# Tuning a minibinder against ribonuclease P protein

The target was the protein component of ribonuclease P from an unclassified Ferrovum.

Target sequence: MANEKSFVGCDFNAVLARRCGKRGKLFRLFALPNGLDYGRFGQTVAKKICPKAVSRNYMKRVTRQLFRKHASDLMGLDVVLMHQTPFTSFTYNDVALEFEYLVKAIQSCRDLSSI

Starting binder sequence: QGPFPYYYDDGDSPSMEDLENPEKTARFRLELIRMILNDLSPAERRRNPRAVRLFRQAEAAFNAGDYETAMVYLRQASAELKRILDEKSRELDQ

Predicted starting complex, target first:
């Protein structure tokens, strides 16, 4: 787990409670500024969405790699990814495209309009 | 769950087996690209007419039941969208 940071439980809930995020077709991203010089990533996949554990682990591995690939764009954010669609290796291009789209979309969560 | 649906799948999510079906694969990708294009501003869409044209060609092929042709257009539209998103990333850096 060379470049990934994981949440502690309270930080996970804080990100979701902010309700700042974007929904795609495969997953949803939520984000909260963290005041750090790096990003942190958490994710969930319900058994209802993907009953097979091997498939859930594959999906988590792919999105974790995508988070690391986009680390510079996610610096200073705590990000939670919620899977809503199972995917396979032959849909990887769709996963990567949606991830990039959602990463761009959640940049607005950095705004200070709450002040 | 109101207007912030982070707890639900959207009811249209395909299964692993569904993604082996040509129609369902093309439908999913068509809907993905539509979502991204609709989220662009009108000015961004005007600056990128090839992406819009490819999507409409894919949509027409899909509606005609020609899922292989739809996928050809959808792959090209995806490449255009990646370029557009990279361009938006540069704009954010400024």
């Amino acid at each position: 787990m060379a470049n990934e940071k994981s949440f502690v439980g309270c930080d996970f809930n804080a990100v979701l409670a902010r309700r700042c995020g974007k929904r795609g077709k495969l997953f949803r991203l939520f984000a909260l500024p963290n005041g750090l010089d790096y990003g942190r990533f958490g994710q969930t996949v319900a058994k209802k969405i993907c009953p097979k554990a091997v498939s859930r682990n594959y999906m988590k591995r792919v999105t974790r790699q995508l988070f690391r690939k986009h680390a510079s764009d996610l610096m200073g954010l705590d990000v939670v990814l919620m899977h809503q669609t199972p995917f396979t290796s032959f849909t990887y291009n769709d996963v990567a495209l949606e991830f990039e789209y959602l990463v761009k979309a959640i940049q607005s969560c950095r705004d200070l309009s709450s002040i | 769950q109101g207007p912030f649906p982070y707890y639900y799948d959207d009811g249209d999510s395909p299964s692993m087996e569904d993604l082996e079906n040509p129609e369902k694969t093309a439908r999913f990708r068509l809907e993905l690209i539509r979502m991204i294009l609709n989220d662009l501003s009108p000015a961004e869409r005007r600056r990128n007419p090839r992406a819009v044209r490819l999507f409409r060609q894919a949509e027409a092929a899909f509606n005609a039941g020609d899922y292989e042709t739809a996928m050809v257009y959808l792959r090209q539209a995806s490449a255009e969208l990646k370029r557009i998103l990279d361009e938006k990333s540069r704009e954010l850096d400024q």

All structures and effects described here come from computational prediction rather than measurement, and real binding may differ.

## The N-terminal loop and the contact helices

The first candidate put leucine in place of the binder's Tyr6, phenylalanine in place of Tyr7 and tyrosine in place of Arg29. It was predicted to bind more weakly than the starting design, which remained the current lead. The loop tyrosines had contributed little, with Tyr6 only grazing the target's Met82, but Arg29 in helix 2 had formed a salt bridge with the target's Asp94. Losing that charge pair was a plausible cause, although the candidate could not be placed reliably on the target.

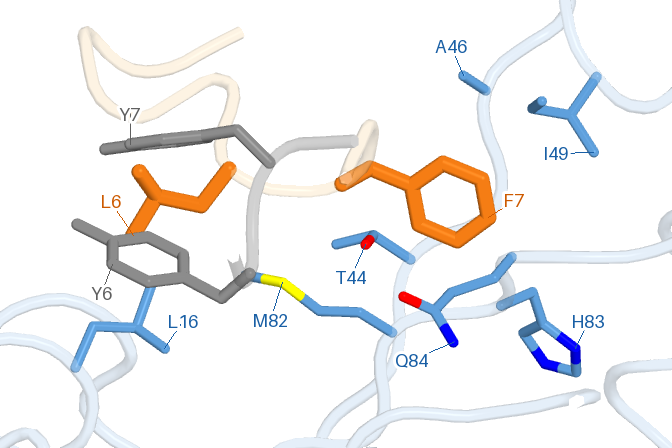
Leucine and phenylalanine in place of Tyr6 and Tyr7 near the target's Met82, His83 and Gln84, with old side chains gray, new ones orange and target residues blue. Each close-up shows one of several predicted models, with close polar atoms joined by dashes; only those that persist from model to model count as bonds in the text.

Next came isoleucine in place of Tyr6, tryptophan in place of Phe28 and methionine in place of Ile36. For predicted binding, this set was strongly detrimental. In helix 2, Phe28 had rested against the target's Lys25, Leu26 and Thr85, and Ile36 against its Leu97 and Tyr101. A bulkier ring and a more flexible chain may have fitted these surfaces poorly, but no dependable complex emerged to show it.

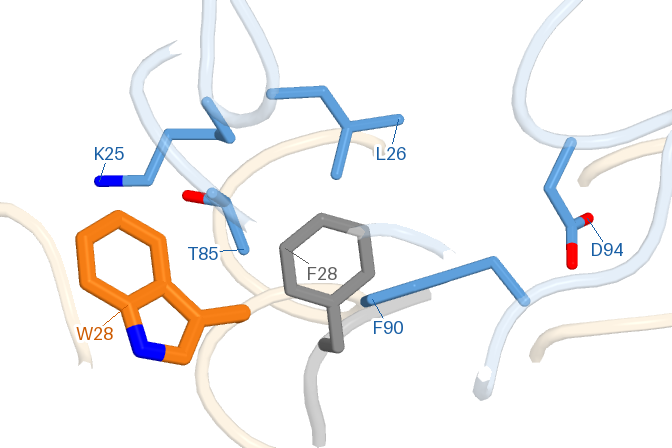
Tryptophan in place of Phe28, beside the target's Lys25, Leu26 and Thr85.

Another candidate carried alanine in place of Pro5, tryptophan in place of Tyr8 and isoleucine in place of Lys82. As far as modelled binding went, it was a large setback, and its position on the target was uncertain. The loop residues had been at most marginal contacts, whereas Lys82 in helix 5 had paired with the target's Glu100, a salt bridge that isoleucine cannot make.

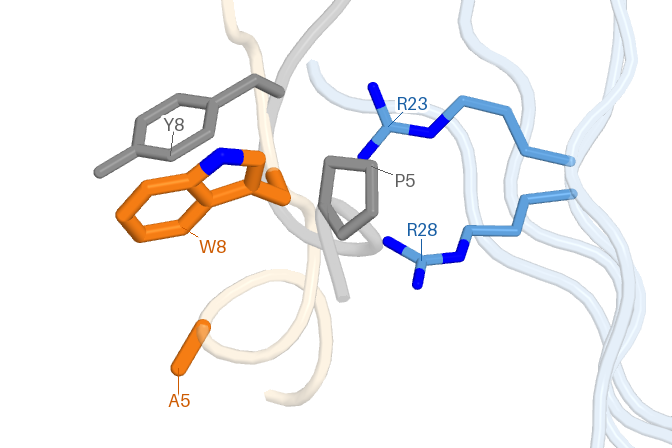
Alanine in place of Pro5 and tryptophan in place of Tyr8, with the target's Arg23 and Arg28.

With proline in place of Asp39, alanine in place of Leu81 and tyrosine in place of Leu85, predicted affinity turned out far lower. Asp39 had formed a salt bridge with the target's Lys22 and a hydrogen bond with its Tyr101. In helix 5, Leu81 had touched the target's Leu97, and Leu85 its Glu100 and Tyr101. Proline lacks the carboxylate and tends to disrupt helices, but with no credible complex, the blame could not be divided.

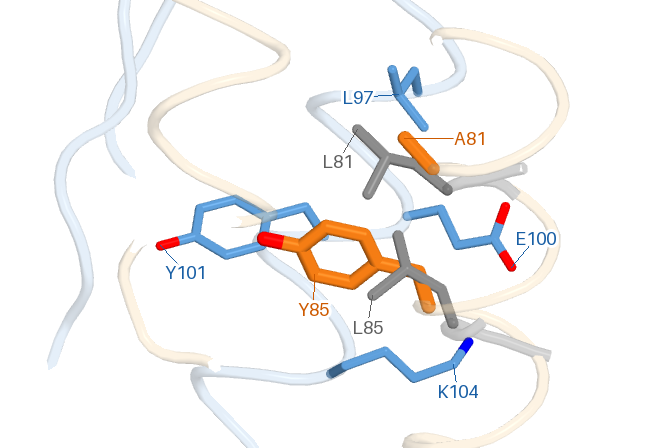
Alanine in place of Leu81 and tyrosine in place of Leu85, overlaid on the earlier pose by the target's Leu97, Glu100 and Tyr101.

Relative to the current lead, phenylalanine in place of Leu19, tyrosine in place of Arg29 and isoleucine in place of Leu32 seemed to strongly disfavor complex formation in the model. Leu19, in a loop, had been peripheral, while Leu32 had nestled among the target's Lys25, Asp94 and Glu98. No binding mode was well defined. Isoleucine, which branches closer to the backbone, may have fitted less well, and the Arg29 salt bridge was again sacrificed.

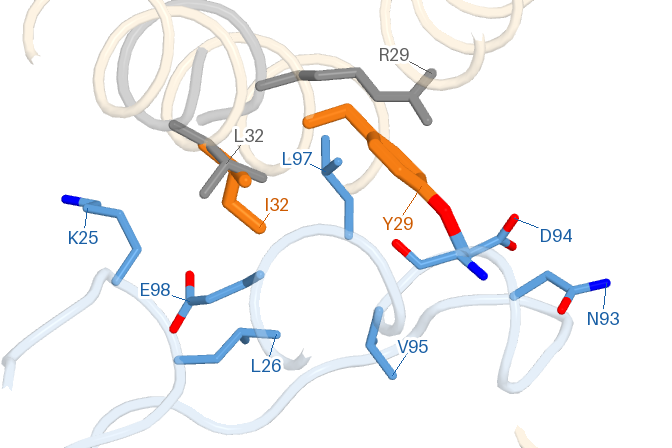
Tyrosine in place of Arg29 and isoleucine in place of Leu32, near the target's Lys25, Asp94 and Glu98.

## Polar positions along helix 2

The candidate with histidine in place of Glu31 and glutamate in place of Asp39 was predicted to be a much weaker binder than the current lead. Glu31 had formed a salt bridge with the target's Lys25. Glutamate kept the charge at position 39, but its extra length may have spoiled the geometry toward the target's Lys22 and Tyr101. The complex was too uncertain to check.

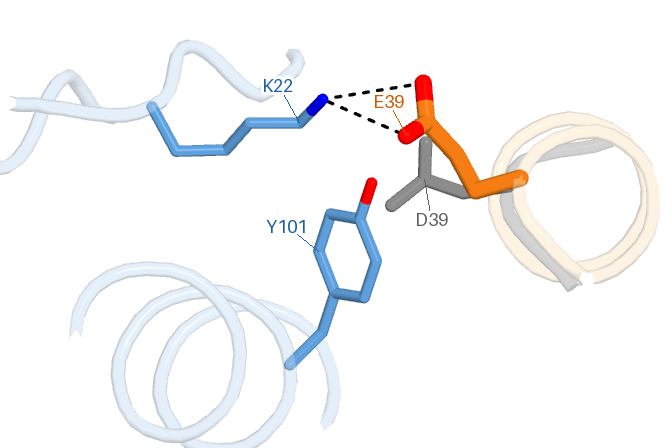
Glutamate in place of Asp39, with the target's Lys22 and Tyr101.

For expected binding, glutamine in place of Asp39 together with isoleucine in place of Asp86 was highly detrimental. Asp86 in helix 5 had sat near the target's like-charged Glu100, yet removing that apparent repulsion did not yield a reliable complex. Every candidate lacking Asp39 had fared badly, suggesting that its short acidic side chain suited the site, though it was never changed alone.

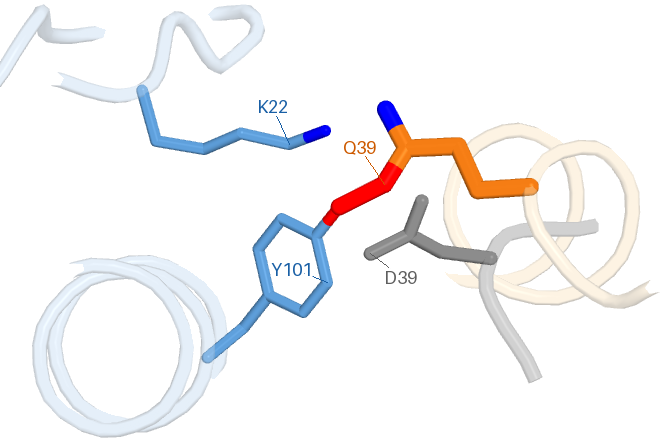
Glutamine in place of Asp39, with the target's Lys22 and Tyr101.

Helix 2 then received glutamate in place of Asn21, valine in place of Thr25 and glutamine in place of Glu31. As far as predicted binding went, this was beneficial, and the candidate became the current lead. Positions 21 and 25 had no lasting target contact before or after, and Gln31 merely brushed the target's Lys25, so that salt bridge appeared dispensable. In the binder's loop, Phe4 now lay against the target's Met82 and Tyr8 against its Arg23. Any benefit may therefore have been indirect.

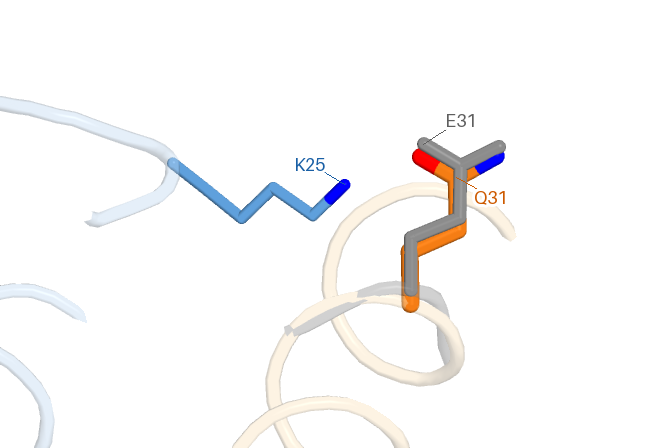
Glutamine in place of Glu31, beside the target's Lys25.

## Loop positions and the central patch

Following tyrosine in place of Pro5, proline in place of Asp9 and tryptophan in place of Ile36, computed affinity fell sharply. Pro5 had made no stable contact, and Asp9 had only skimmed the target's Arg23. Ile36, however, had covered the target's Leu97 and Tyr101. As with methionine earlier, no trustworthy complex formed, hinting that this spot preferred a compact hydrophobic side chain.

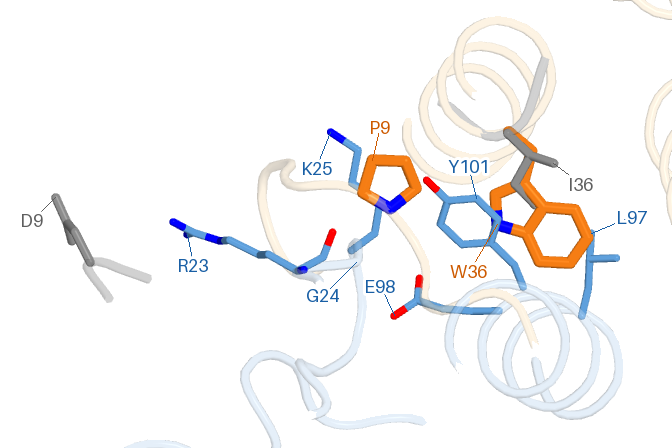
Proline in place of Asp9 and tryptophan in place of Ile36, overlaid on the earlier pose by the target's Arg23, Leu97 and Tyr101.

Compared with the current lead, lysine in place of both Arg29 and Leu32 was predicted to greatly disfavor the complex, and no clear arrangement emerged. Lysine retained a positive charge for the target's Asp94, but lacks arginine's broad hydrogen-bonding head. At position 32, it introduced charge where leucine had supplied nonpolar packing near the target's Lys25, Asp94 and Glu98. Either change could have been costly.

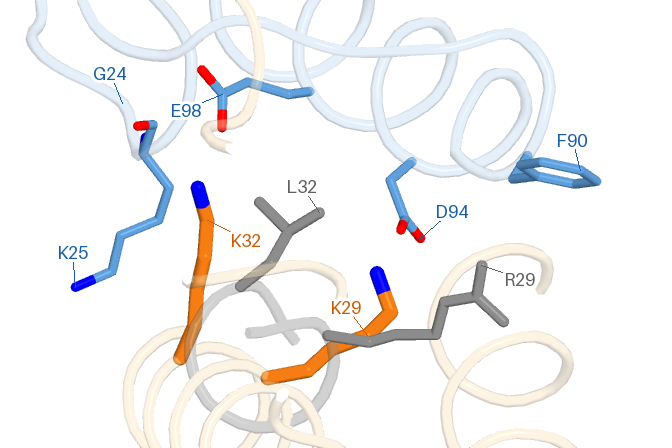
Lysine in place of Arg29 and Leu32, overlaid on the earlier pose by the target's Lys25, Asp94 and Glu98.

The candidate with proline in place of Gly2, glycine in place of Tyr8 and asparagine in place of Asp93 was a stronger predicted binder and took over as the current lead. Position 2 stayed clear of the target. Gly8 gave up the contact with the target's Arg23, and the binder's Phe4 lost one with the target's Leu16. At the end of helix 5, Asp93 had been close to the target's Asp73, whereas neutral Asn93 made no persistent contact. Relief of that repulsion may have outweighed the lost loop contacts.

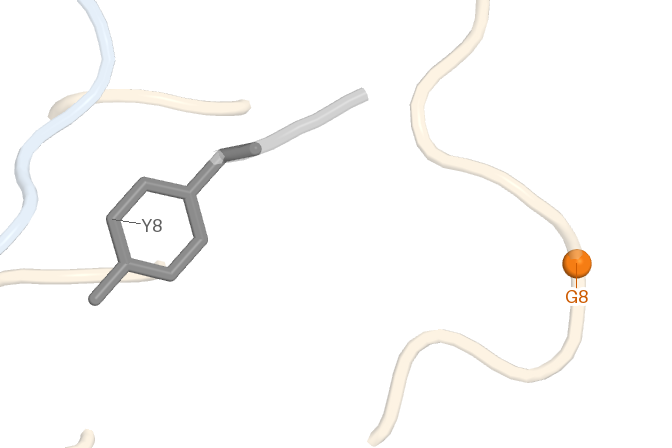
Glycine in place of Tyr8, with the old binder overlaid on the new pose and no target residue near enough to draw.

For modelled binding, lysine in place of Met16 with threonine in place of Val72 was roughly neutral, and neither was kept. Met16 in helix 1 had lain against the target's Pro86, Phe87 and Thr88, contacts that lysine did not maintain. Position 72 stayed off the interface. As the binder shifted, its Ser13 left the target's Thr85, while its Phe4, Tyr7 and Gly11 reached the target's Tyr58, Thr91 and Asn93, respectively. These gains may have offset the losses.

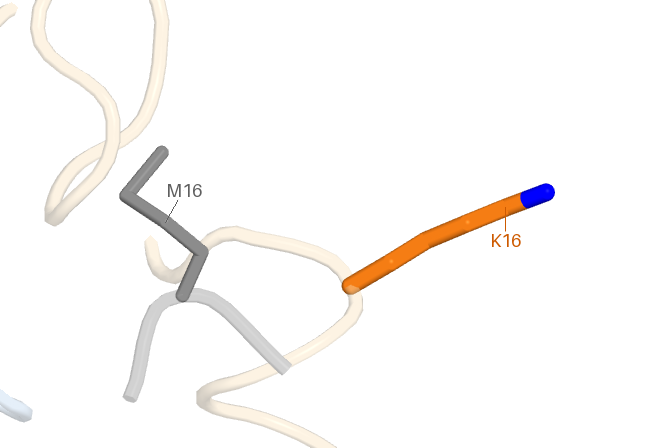
Lysine in place of Met16, with the old binder overlaid on the new pose and no target residue near enough to draw.

The next candidate had asparagine in place of Met35 and alanine in place of Leu81. As far as predicted binding went, the pair was highly beneficial, and it became the current lead. Met35 in helix 2 had spanned the target's Gly24, Lys25 and Tyr101. Asn35 kept only Tyr101, while Ala81 still touched the target's Leu97. The binder moved, its Ser13 and Met16 leaving the target's Thr85 and Pro86, and its Phe28 gaining the target's Phe90, Asp94 and Glu98.

Smaller side chains may have let the helices settle into a better fit, though neither change was tested alone. Ala81 had also appeared in a much poorer candidate alongside Pro39 and Tyr85, a reminder that a group's outcome need not describe each member.

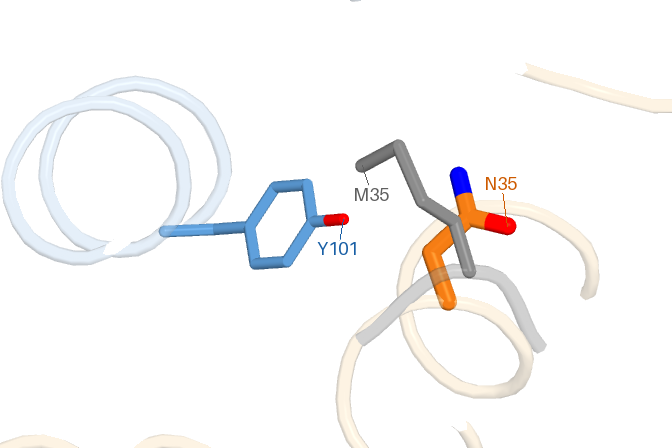
Asparagine in place of Met35 by the target's Tyr101, with the old binder overlaid on the new pose.

## Helix 5 and the surroundings of Phe28

With tyrosine in place of Lys82 and glutamate in place of Ser89, expected affinity came out far lower, and the binder's placement was unreliable. In the current lead, Lys82 sat near the target's like-charged Lys69, while Ser89 hydrogen bonded to the target's Asp73 and Lys104. A longer, negative side chain beside Asp73 may have cost more than removing the lysine could gain.

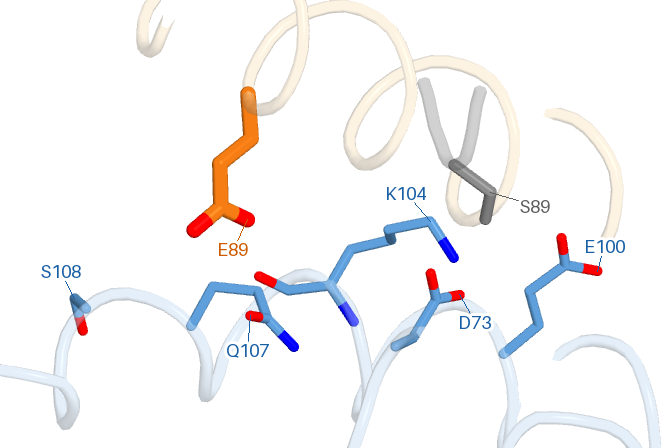
Glutamate in place of Ser89, overlaid on the earlier pose by the target's Asp73, Glu100 and Lys104.

Relative to the current lead, leucine in place of Tyr6 and arginine in place of Phe28 seemed to weigh heavily against the modelled complex. Tyr6 had no regular target contact, but Phe28 had been surrounded by the target's Lys25, Leu26, Phe90, Asp94 and Glu98. No convincing binding mode remained, probably because a flexible, charged chain could not stand in for the ring.

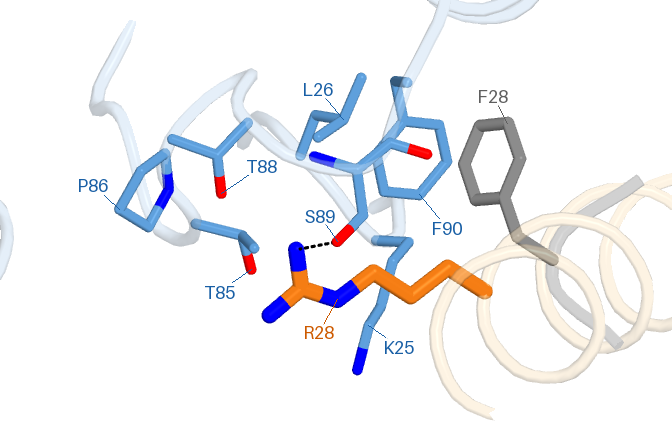
Arginine in place of Phe28, near the target's Lys25, Leu26 and Phe90.

The candidate with histidine in place of Ser13 and leucine in place of Phe28 was predicted to bind more weakly than the current lead. Loop position 13 had no settled contact either way, and Leu28 retained only the target's Phe90. The binder slid, its Gln31 hydrogen bonding to the target's Lys25 and its Leu32 trading the target's Leu97 and Tyr101 for Leu26 and Phe90. The binder's Asn35 also lost Tyr101. Hydrophobicity alone was apparently not enough at position 28.

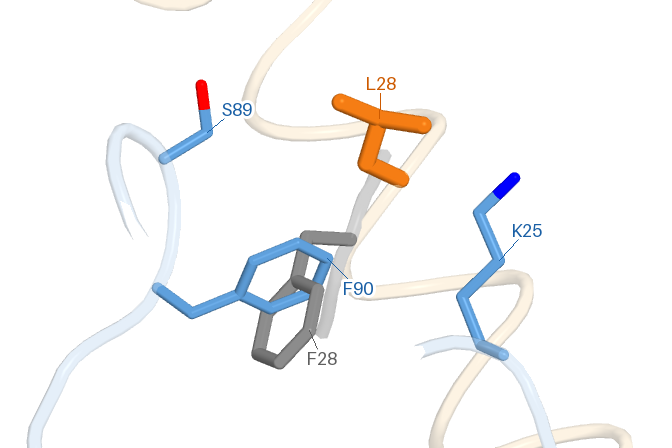
Leucine in place of Phe28 near the target's Lys25 and Phe90, with the old binder overlaid on the new pose.

For predicted binding, glutamine in place of Phe28, tyrosine in place of Asn35 and aspartate in place of Ser89 were together severely detrimental. They removed the ring beside the target's Phe90, added bulk by its Tyr101 and put an acid where serine had bonded to its Asp73. Any of these could have contributed, and the complex was too poorly defined to tell.

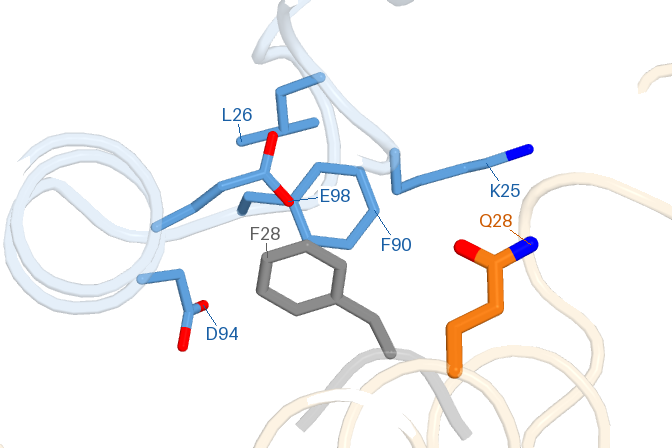
Glutamine in place of Phe28, overlaid on the earlier pose by the target's Lys25, Leu26 and Phe90.

## The interface as a whole

The best design was the candidate that introduced Asn35 and Ala81, which also inherited Glu21, Val25, Gln31, Pro2, Gly8 and Asn93. It was predicted to bind far better than the starting design, with a confidently modelled interface.

Final binder sequence: QPPFPYYGDDGDSPSMEDLEEPEKVARFRLQLIRNILNDLSPAERRRNPRAVRLFRQAEAAFNAGDYETAMVYLRQASAEAKRILDEKSRELNQ

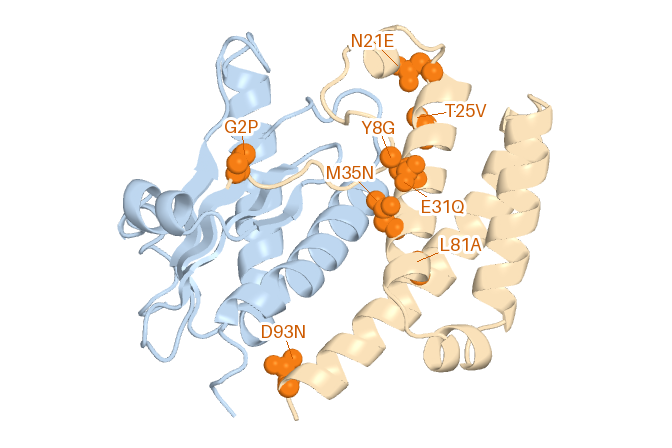
The final complex, with the target pale blue, the binder pale orange and side chains that differ from the start as orange spheres.

The predictions favored a binder whose helices 2 and 5 covered the target's helix from Asp94 to Lys104. In helix 2, they favored phenylalanine at 28 against the target's Leu26 and Phe90, arginine at 29 for its Asp94, and a short aspartate at 39 bonded to its Tyr101. The binder's Leu32, Ile36 and Leu85 supplied nonpolar cover around the target's Leu97 and Tyr101, with smaller residues at 35 and 81 beside them. Near the target's Asp73, neutral polar groups were favored, with the binder's Ser89 and Asn93 both hydrogen bonding to it in the final complex. Contacts from the binder's N-terminal loop and helix 1 appeared expendable.

Since changes always came in groups, these preferences were inferences. The predictions argued against replacing Phe28, Arg29, Leu32 or Asp39, even with close relatives, against added bulk at 35, 36 or 85, and against acids at 89 or 93 facing the target's Asp73.